The target was a heavy metal-binding domain-containing protein from Pseudomonadota, and the sequence used may represent a single domain of it. The site considered here comprised a helical face, neighbouring β-strands and adjacent loops, with a mixture of hydrophobic and polar side chains.

Target sequence: MDKVLFTTENLPEGLIVKEVFGMIQVTGTVEVSNKGVIRGLLERKRNEYQEVIDSFVNSAPSEANAILGVQISTSSQQFSNGTFLYITYIGTPATIENVQA

Starting nanobody (VHH) sequence: QVQLQESGGGLVQAGGSLRLSCAASGTISRIITMGWYRQAPGKERELVASILFDGTTDYADSVKGRFTISRDNAKNTVYLQMNSLKPEDTAVYYCAVEVLFASPDDGFKSYWGQGTQVTVSS

Predicted structure:
Amino acid sequence: MDKVLFTTENLPEGLIVKEVFGMIQVTGTVEVSNKGVIRGLLERKRNEYQEVIDSFVNSAPSEANAILGVQISTSSQQFSNGTFLYITYIGTPATIENVQA
Amino acid sequence: QVQLQESGGGLVQAGGSLRLSCAASGTISRIITMGWYRQAPGKERELVASILFDGTTDYADSVKGRFTISRDNAKNTVYLQMNSLKPEDTAVYYCAVEVLFASPDDGFKSYWGQGTQVTVSS
């Protein structure tokens, strides 16, 4: 089920929050390599970040139609076989609706 | 939208030095990777050097020890110091950045500069 993600906790006029659920957090990984894979990273043909976003959305309760206050944090780790970027999405799932709905 | 402006290219004699700069502007969430690629006529574009947000660097074998990449995160600018230049370094040099957006519809987006010519004469 698709959910609307907001980077702020304030909603546009005409929308209200009906219910707020517990915070969710998902961390995904993207390989970044210093052995030639970086060319593929900069010319990436597959949206690995969308896969992380999808996992994040799917971790929210099914009744939620929105996730509020979405934030992203990043870190990296270098291993013998390459460098990996870790991306964490954090947000608060909610049910929102139109004021006239 | 991110726009990139390269500068610092030109004509230089073998053994000389140049410093390339690339400034990123526009709506910028978080720049993860900045780097330099080059393309000589009739050849494929190749990585020269890249640098992550945490300072981790990578270099093509052909430029190690001669080129140094650095970035100024406050100015969203990446630099390439090119020393001991050789005729085989002649190419158009492209700045590239990878940006992470917080928007739910965005993922990892790449942006490229228009290129700056570096010509190394014998």

Residues were numbered sequentially along each chain, rather than by an antibody scheme, and all mutations were in the binder. Each mutant was made from, and compared with, the best design up to that point, termed the baseline. All structures and outcomes were computed, and none was tested experimentally.

## Mutant 1

Leu52Thr+Asp54Ser, in CDR2, lowered computed binding relative to the starting design. Neither sequence was placed reliably on the target, so the decline could not be traced to contacts. The starting design remained the baseline.

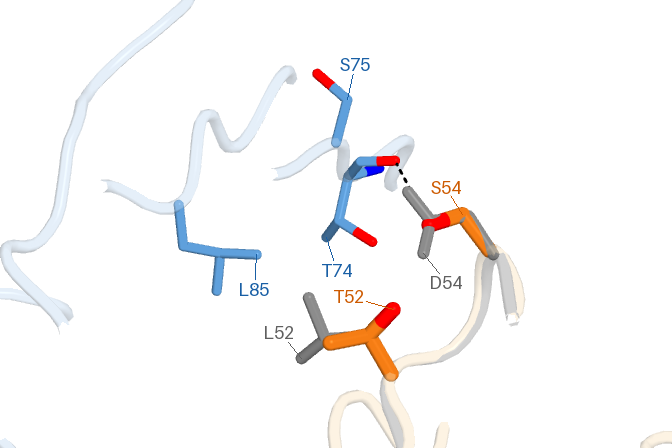
Leu52Thr+Asp54Ser near target Thr74, Ser75 and Leu85, with the old binder overlaid on the new pose (old side chains gray, new ones orange, target residues blue). Here and below, any dashes link polar atoms that lie close in one sampled model; a bond that most other predictions lack is treated as absent in the text.

## Mutant 2

With Ala96Tyr, at the base of CDR3, computed binding went up sharply. The binder now adopted a defined pose, with Tyr96 against Leu42 of the target helix. The large ring probably supplied hydrophobic surface that alanine lacked, although it may also have shaped CDR3. This mutant became the baseline.

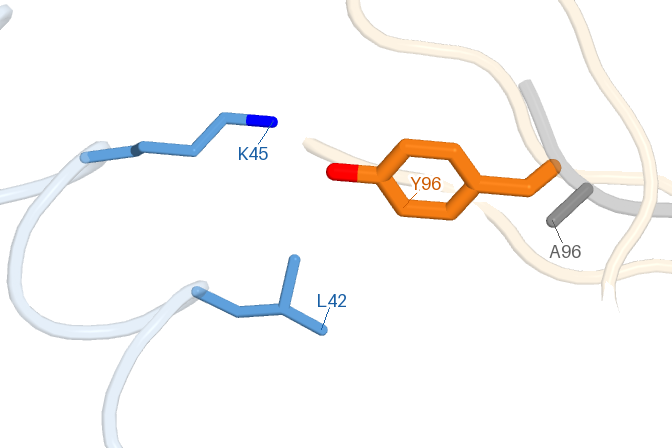
Ala96Tyr beside target Leu42 and Lys45.

## Mutant 3

Phe53Tyr+Pro104Thr+Asp105Glu left computed binding essentially unchanged. In CDR2, Phe53 had rested on target Thr74, Ser75 and Leu85, whereas tyrosine only grazed Thr74. In CDR3, Thr104 kept the backbone hydrogen bond to target Gln50 and exchanged target Leu5 for Val57, while Glu105 avoided the like-charge approach of Asp105 to target Asp2. Gains and losses may have cancelled, and none of the mutations was retained.

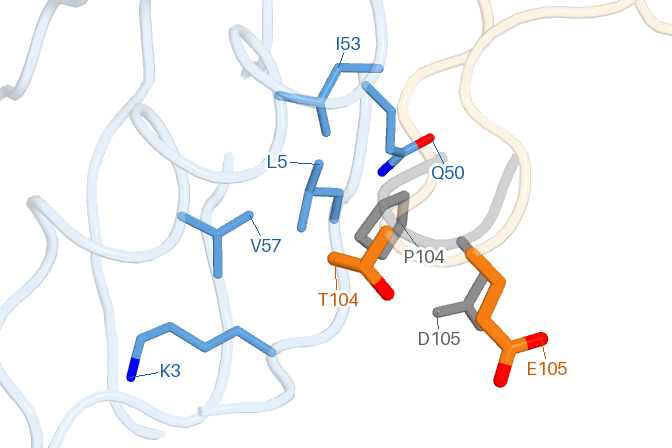
Pro104Thr+Asp105Glu with target Leu5, Gln50, Ile53 and Val57.

## Mutant 4

Computed binding held steady with Leu100Met, in CDR3. Methionine preserved the packing of leucine against target Tyr49 and Ile87 but not Ile72. This hydrophobic patch appeared to tolerate either shape, and the baseline was kept.

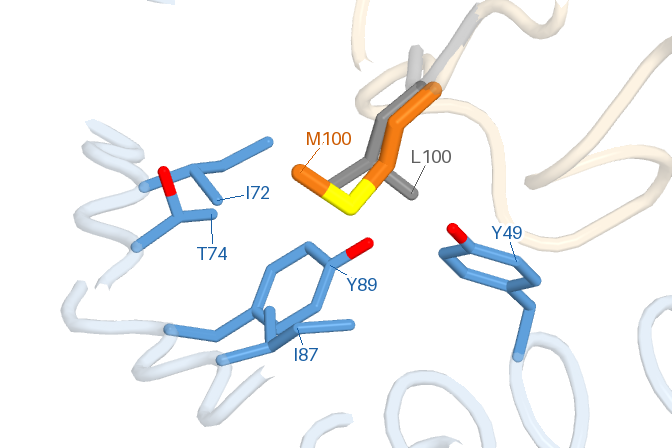
Leu100Met among target Tyr49, Ile72 and Ile87.

## Mutant 5

Asp54Leu drove computed binding far down and was discarded. Asp54 of CDR2 had formed a hydrogen bond to target Ser76, which a leucine side chain could not make, and the mutant had no dependable pose. This part of the strand therefore seemed to favor a polar partner.

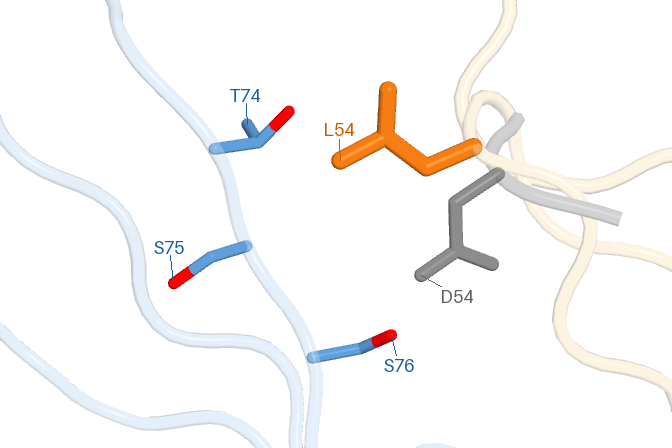
Asp54Leu near target Thr74, Ser75 and Ser76.

## Mutant 6

For Ile32Thr+Asp106Arg, computed binding went down. Thr32 in CDR1 still met target Leu85, though with a less hydrophobic side chain. Asp106 in CDR3 had brushed target Arg46 and Gln50, whereas arginine found no stable partner, perhaps being repelled by Arg46. Binder Glu98 gained contact with target Lys45, but Pro104 lost its backbone bond to target Gln50. Either mutation could have been responsible, and both were dropped.

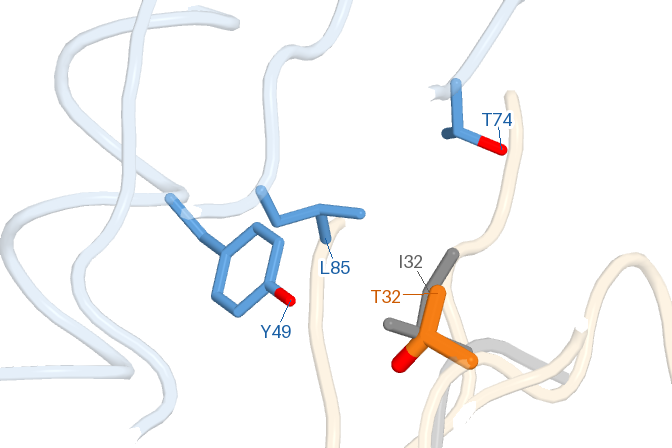
Ile32Thr with target Tyr49, Thr74 and Leu85.

## Mutant 7

Pro104Val made no appreciable difference to computed binding. Valine retained the contact with target Leu5 and the backbone bond to Gln50 and also reached Val57, while binder Ala102 settled against target Val70. The extra packing brought no evident benefit, and proline was kept.

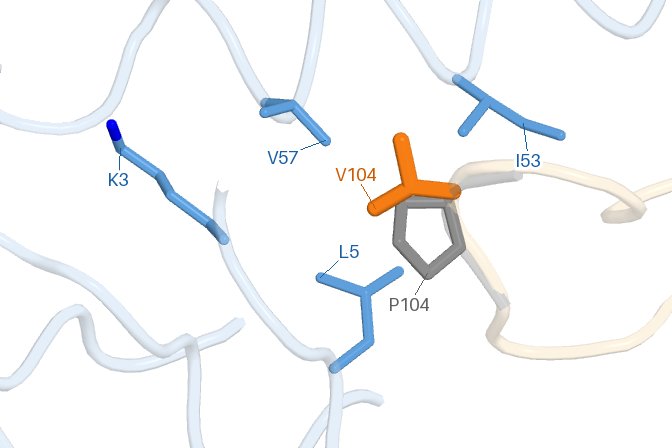
Pro104Val with target Leu5, Ile53 and Val57.

## Mutant 8

After Leu52Ala+Phe53Leu+Asp58Arg, all in CDR2, computed binding fell steeply. Previously, Leu52 had covered target Val32, Phe53 had lain across the target strands, and Asp58 had sat at the fringe of target Asn34 and Lys35. The mutant could not be positioned reliably and was rejected. Reduced hydrophobic bulk and a positive charge near Lys35 were both plausible causes.

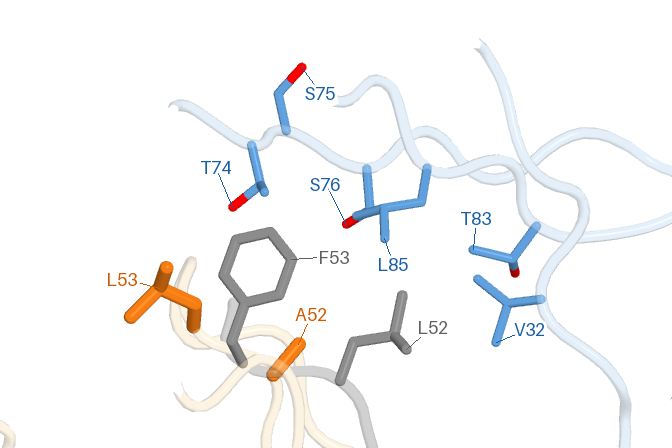
Leu52Ala+Phe53Leu near target Val32, Thr74, Ser75 and Leu85.

## Mutant 9

Phe108Pro, in CDR3, reduced computed binding. The phenylalanine had packed against target Arg46 and Tyr49, whereas proline lay further along the helix, on Tyr49, Gln50 and Ile53. Binder Glu98 gained a hydrogen bond to target Tyr49, but Pro104 lost its hold on target Leu5 and Gln50. Replacing the aromatic ring with a backbone constraint probably displaced the loop, and Phe108 stayed.

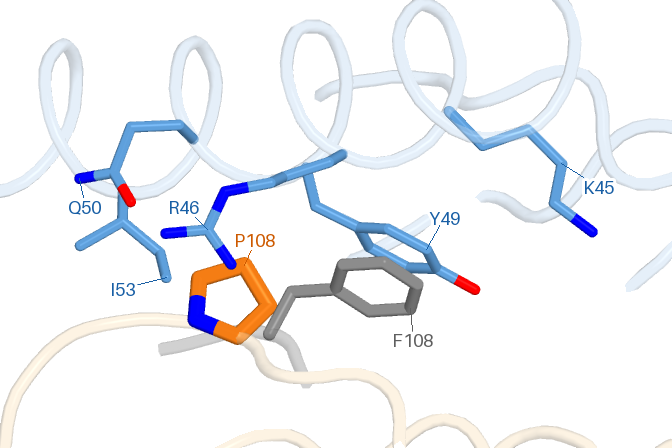
Phe108Pro along target Arg46, Tyr49, Gln50 and Ile53.

## Mutant 10

Phe101Met, in CDR3, left computed binding about level and was not adopted. Both side chains only skimmed target Ile72 and Tyr89, with methionine also grazing Ile53, which suggested a peripheral role. A new backbone hydrogen bond from binder Gly107 to target Gln50 gave no clear advantage.

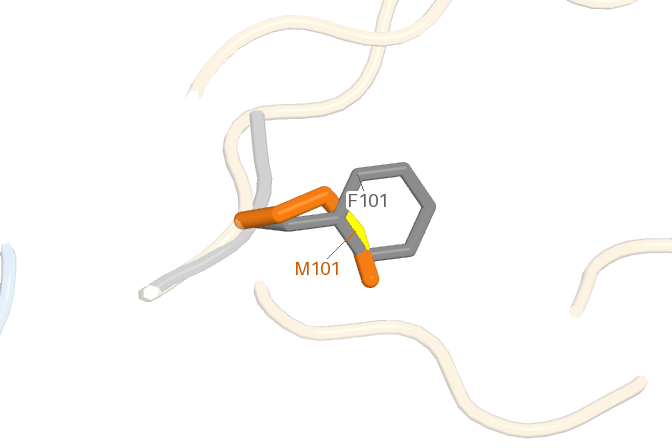
Phe101Met, with no target residue close enough to be drawn.

## Mutant 11

Computed binding went up with Ala102Val, in CDR3. Alanine had made only glancing contact with target Leu5, Thr7, Val70 and Ile72, whereas valine packed against all of them. Its branched side chain apparently filled a largely hydrophobic recess. The mutation entered the baseline.

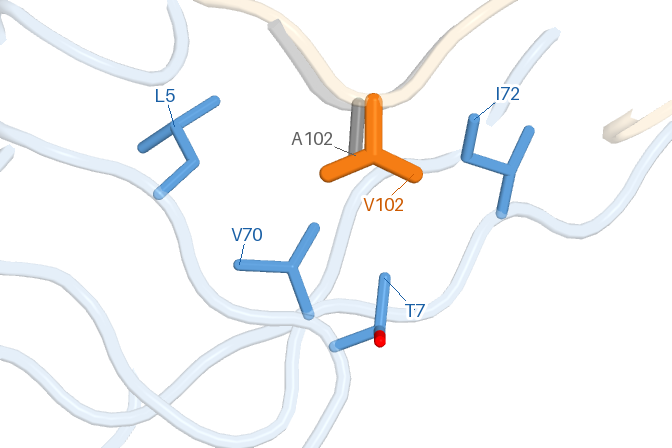
Ala102Val among target Leu5, Thr7, Val70 and Ile72.

## Mutant 12

Leu100Val+Gly107Val raised computed binding, and both mutations were carried forward. Val100 kept target Tyr49 but gave up Ile72 and Ile87. Val107 packed on target Tyr49, Gln50 and Ile53, a stretch of helix that glycine had scarcely reached. Hydrogen bonds appeared from binder Arg30 to target Thr74 and from the Phe101 backbone to target Tyr89, and Pro104 met target Ile53, while the Asp106 backbone lost its bond to target Gln50. Better coverage of the helix may have contributed, but this mutant alone did not separate the mutations.

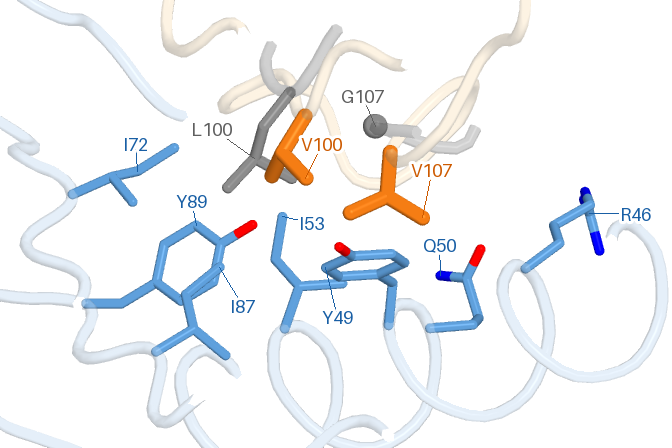
Leu100Val+Gly107Val with target Tyr49, Gln50, Ile53, Ile72 and Ile87.

## Mutant 13

Arg30Glu, in CDR1, sent computed binding down. Arginine had packed on target Thr74 and hydrogen-bonded to both that residue and the Ile72 backbone. Glutamate, shorter and unable to donate such bonds, hardly reached Thr74. Binder Ser50, Tyr96 and Glu98 also lost their respective contacts with target Asn34, Leu42 and Lys45, suggesting a wider shift. The baseline was unchanged.

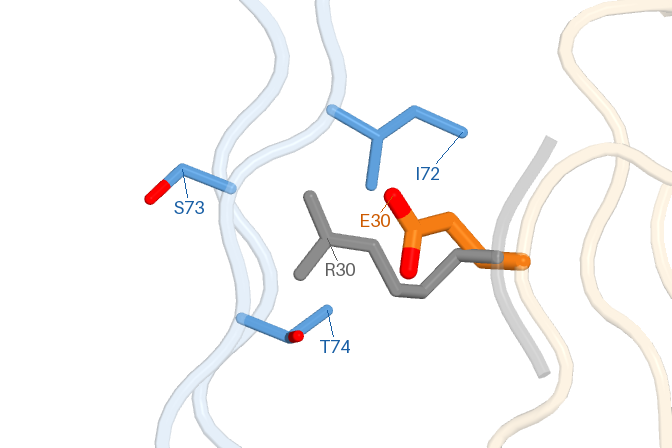
Arg30Glu beside target Ile72, Ser73 and Thr74.

## Mutant 14

Thr33Tyr+Val102Asn+Phe108Met caused a large drop in computed binding, and no credible pose remained. Thr33 in CDR1 had lain at the edge of target Asn34, Val102 on target Thr7, Val70 and Ile72, and Phe108 on target Leu42, Lys45, Arg46 and Tyr49. Crowding by tyrosine, a polar amide in the recess or loss of the aromatic ring could each have contributed. None was kept.

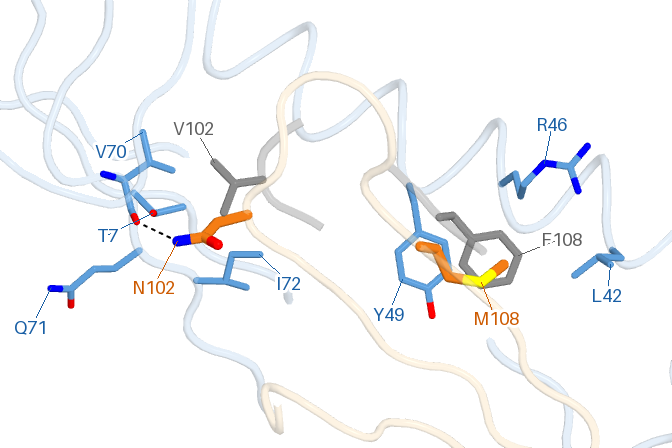
Val102Asn+Phe108Met near target Thr7, Leu42, Arg46, Tyr49, Val70 and Ile72.

## Mutant 15

With Val100Leu+Val107Pro, computed binding stayed much the same, as did the baseline. Leu100 regained target Ile72 and Ile87, and Pro107 covered the same helix residues as valine, although the bonds from binder Arg30 to target Thr74 and from Phe101 to target Tyr89 disappeared. This design differed from the weaker-predicted mutant 11 only by proline in place of Gly107, supporting the value of a compact nonpolar side chain there.

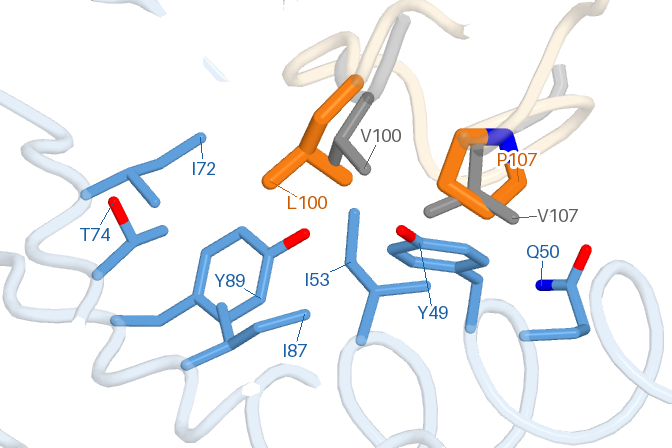
Val100Leu+Val107Pro with target Tyr49, Gln50, Ile53, Ile72 and Ile87.

## Mutant 16

Computed binding dropped markedly for Thr33Arg+Phe108Leu, which was set aside. The binder lost its defined pose, and with it the packing that Phe108 had provided along the target helix. As in mutant 14, an enlarged residue 33 accompanied removal of that ring, so their effects could not be distinguished.

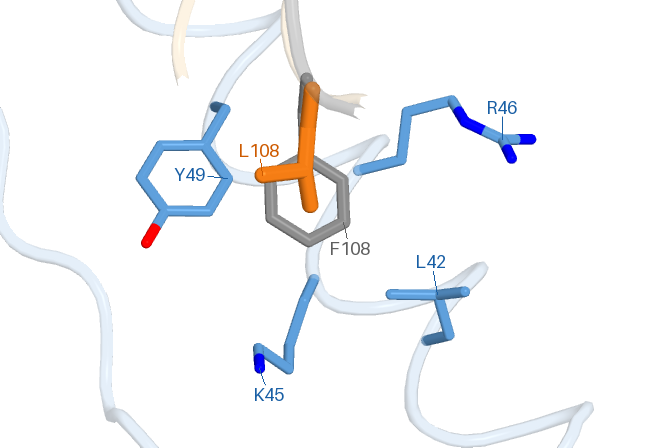
Phe108Leu near target Leu42, Lys45, Arg46 and Tyr49.

## Mutant 17

Ser29Asp+Phe53Pro+Ser110Pro increased computed binding and gave a new baseline. Residue 29 in CDR1 remained marginal, moving from target Ile72 to Thr7, and Pro110 in CDR3 packed on target Leu42 as serine had. Pro53 gave up most of the phenylalanine's strand contacts, but binder Asp54 gained a hydrogen bond to the backbone of target Ser76, and Thr56 also bonded to that serine. Binder Arg30, Ser50 and Tyr96 lost interactions with target Ile72, Asn34 and Leu42, respectively. The prolines may have stiffened their loops favorably, although no mutation was isolated.

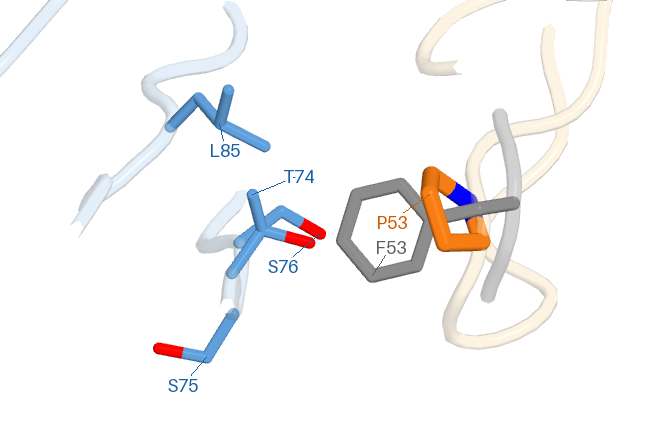
Phe53Pro beside target Thr74, Ser75, Ser76 and Leu85.

## Mutant 18

Arg30Lys+Thr56Ile brought a rise in computed binding, and the pair joined the baseline. Lys30 packed on target Ile72 and Thr74 without arginine's hydrogen bond. In CDR2, Thr56 had bonded to target Ser76 and touched Gln78, whereas isoleucine lay along Ser76, Gln77 and Gln78. Binder Ser50 also recovered its bond to target Asn34. Broader packing may have outweighed the lost polar contacts, with each mutation's share unresolved.

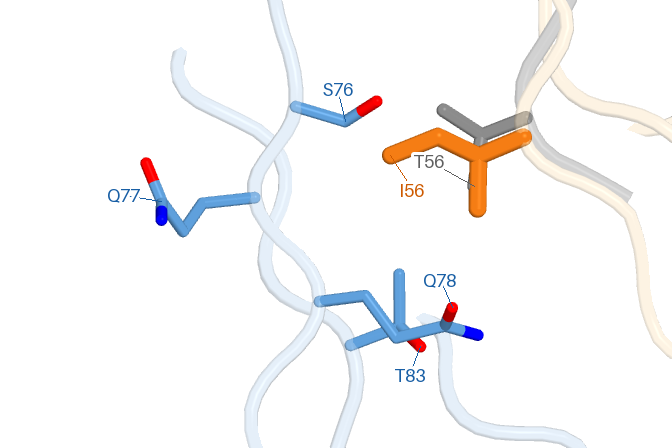
Thr56Ile along target Ser76, Gln77 and Gln78.

## Mutant 19

Under Leu52Ser+Glu98Gln, computed binding went down substantially. Ser52 left target Val32 and only brushed Ser76, while neutral Gln98 in CDR3 could not maintain the glutamate's salt bridge to target Lys45. Binder Asp58 also lost a hydrogen bond to target Asn34. New strand packing by binder Pro53 and Asp54 apparently failed to offset these losses, and neither mutation was retained.

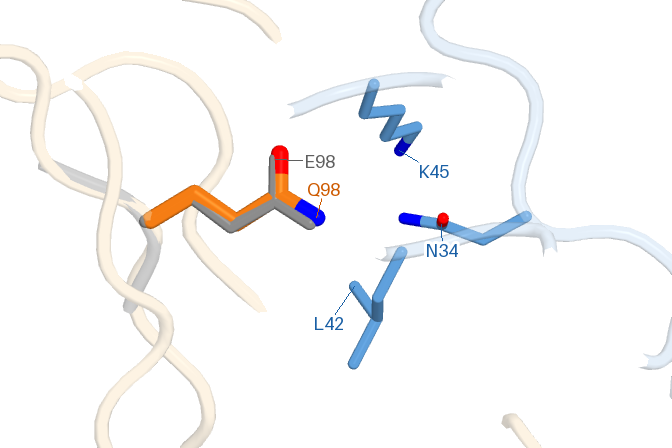
Glu98Gln with target Asn34, Leu42 and Lys45.

## Final design and target preferences

The best design was mutant 18, which carried Ser29Asp+Arg30Lys+Phe53Pro+Thr56Ile+Ala96Tyr+Leu100Val+Ala102Val+Gly107Val+Ser110Pro. Its interface was modelled with confidence, and its computed binding was far above that of the starting design.

Final sequence: QVQLQESGGGLVQAGGSLRLSCAASGTIDKIITMGWYRQAPGKERELVASILPDGITDYADSVKGRFTISRDNAKNTVYLQMNSLKPEDTAVYYCYVEVVFVSPDDVFKPYWGQGTQVTVSS

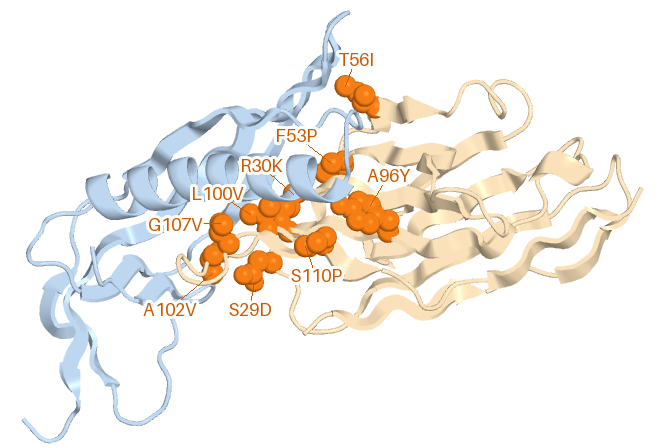
The final complex, with the target pale blue, the binder pale orange and side chains differing from the start shown as orange spheres.

The predictions favored hydrophobic coverage of the target helix by CDR3: an aromatic residue at 108 over target Leu42, Lys45, Arg46 and Tyr49, valine or proline at 107, and an aliphatic residue at 100 against target Tyr49. Valine at 102 suited the recess by target Thr7, Val70 and Ile72. Binder positions 101 and 104 bonded to target Tyr89 and Gln50 through the backbone and tolerated side-chain changes. Tyr96 was favored for establishing the pose, although its direct contact did not persist, and framework Tyr37 and Trp112 covered target Ile38.

Along the target strands, the predictions favored a long basic residue at binder position 30, aspartate at 54 for target Ser76, and the combination of Pro53 and Ile56. Binder Ser50 and Asp58 supplied hydrogen bonds to target Asn34. Leu52 on target Val32 and Glu98 opposite target Lys45 also appeared worth preserving, though neither was mutated alone.

The clearest changes to avoid, in computed terms, were glutamate at 30, leucine at 54 and proline at 108. Smaller residues at 52, bulky ones at 33, asparagine at 102, neutralization of Glu98 and arginine at 58 or 106 were disfavored only in combination with other mutations.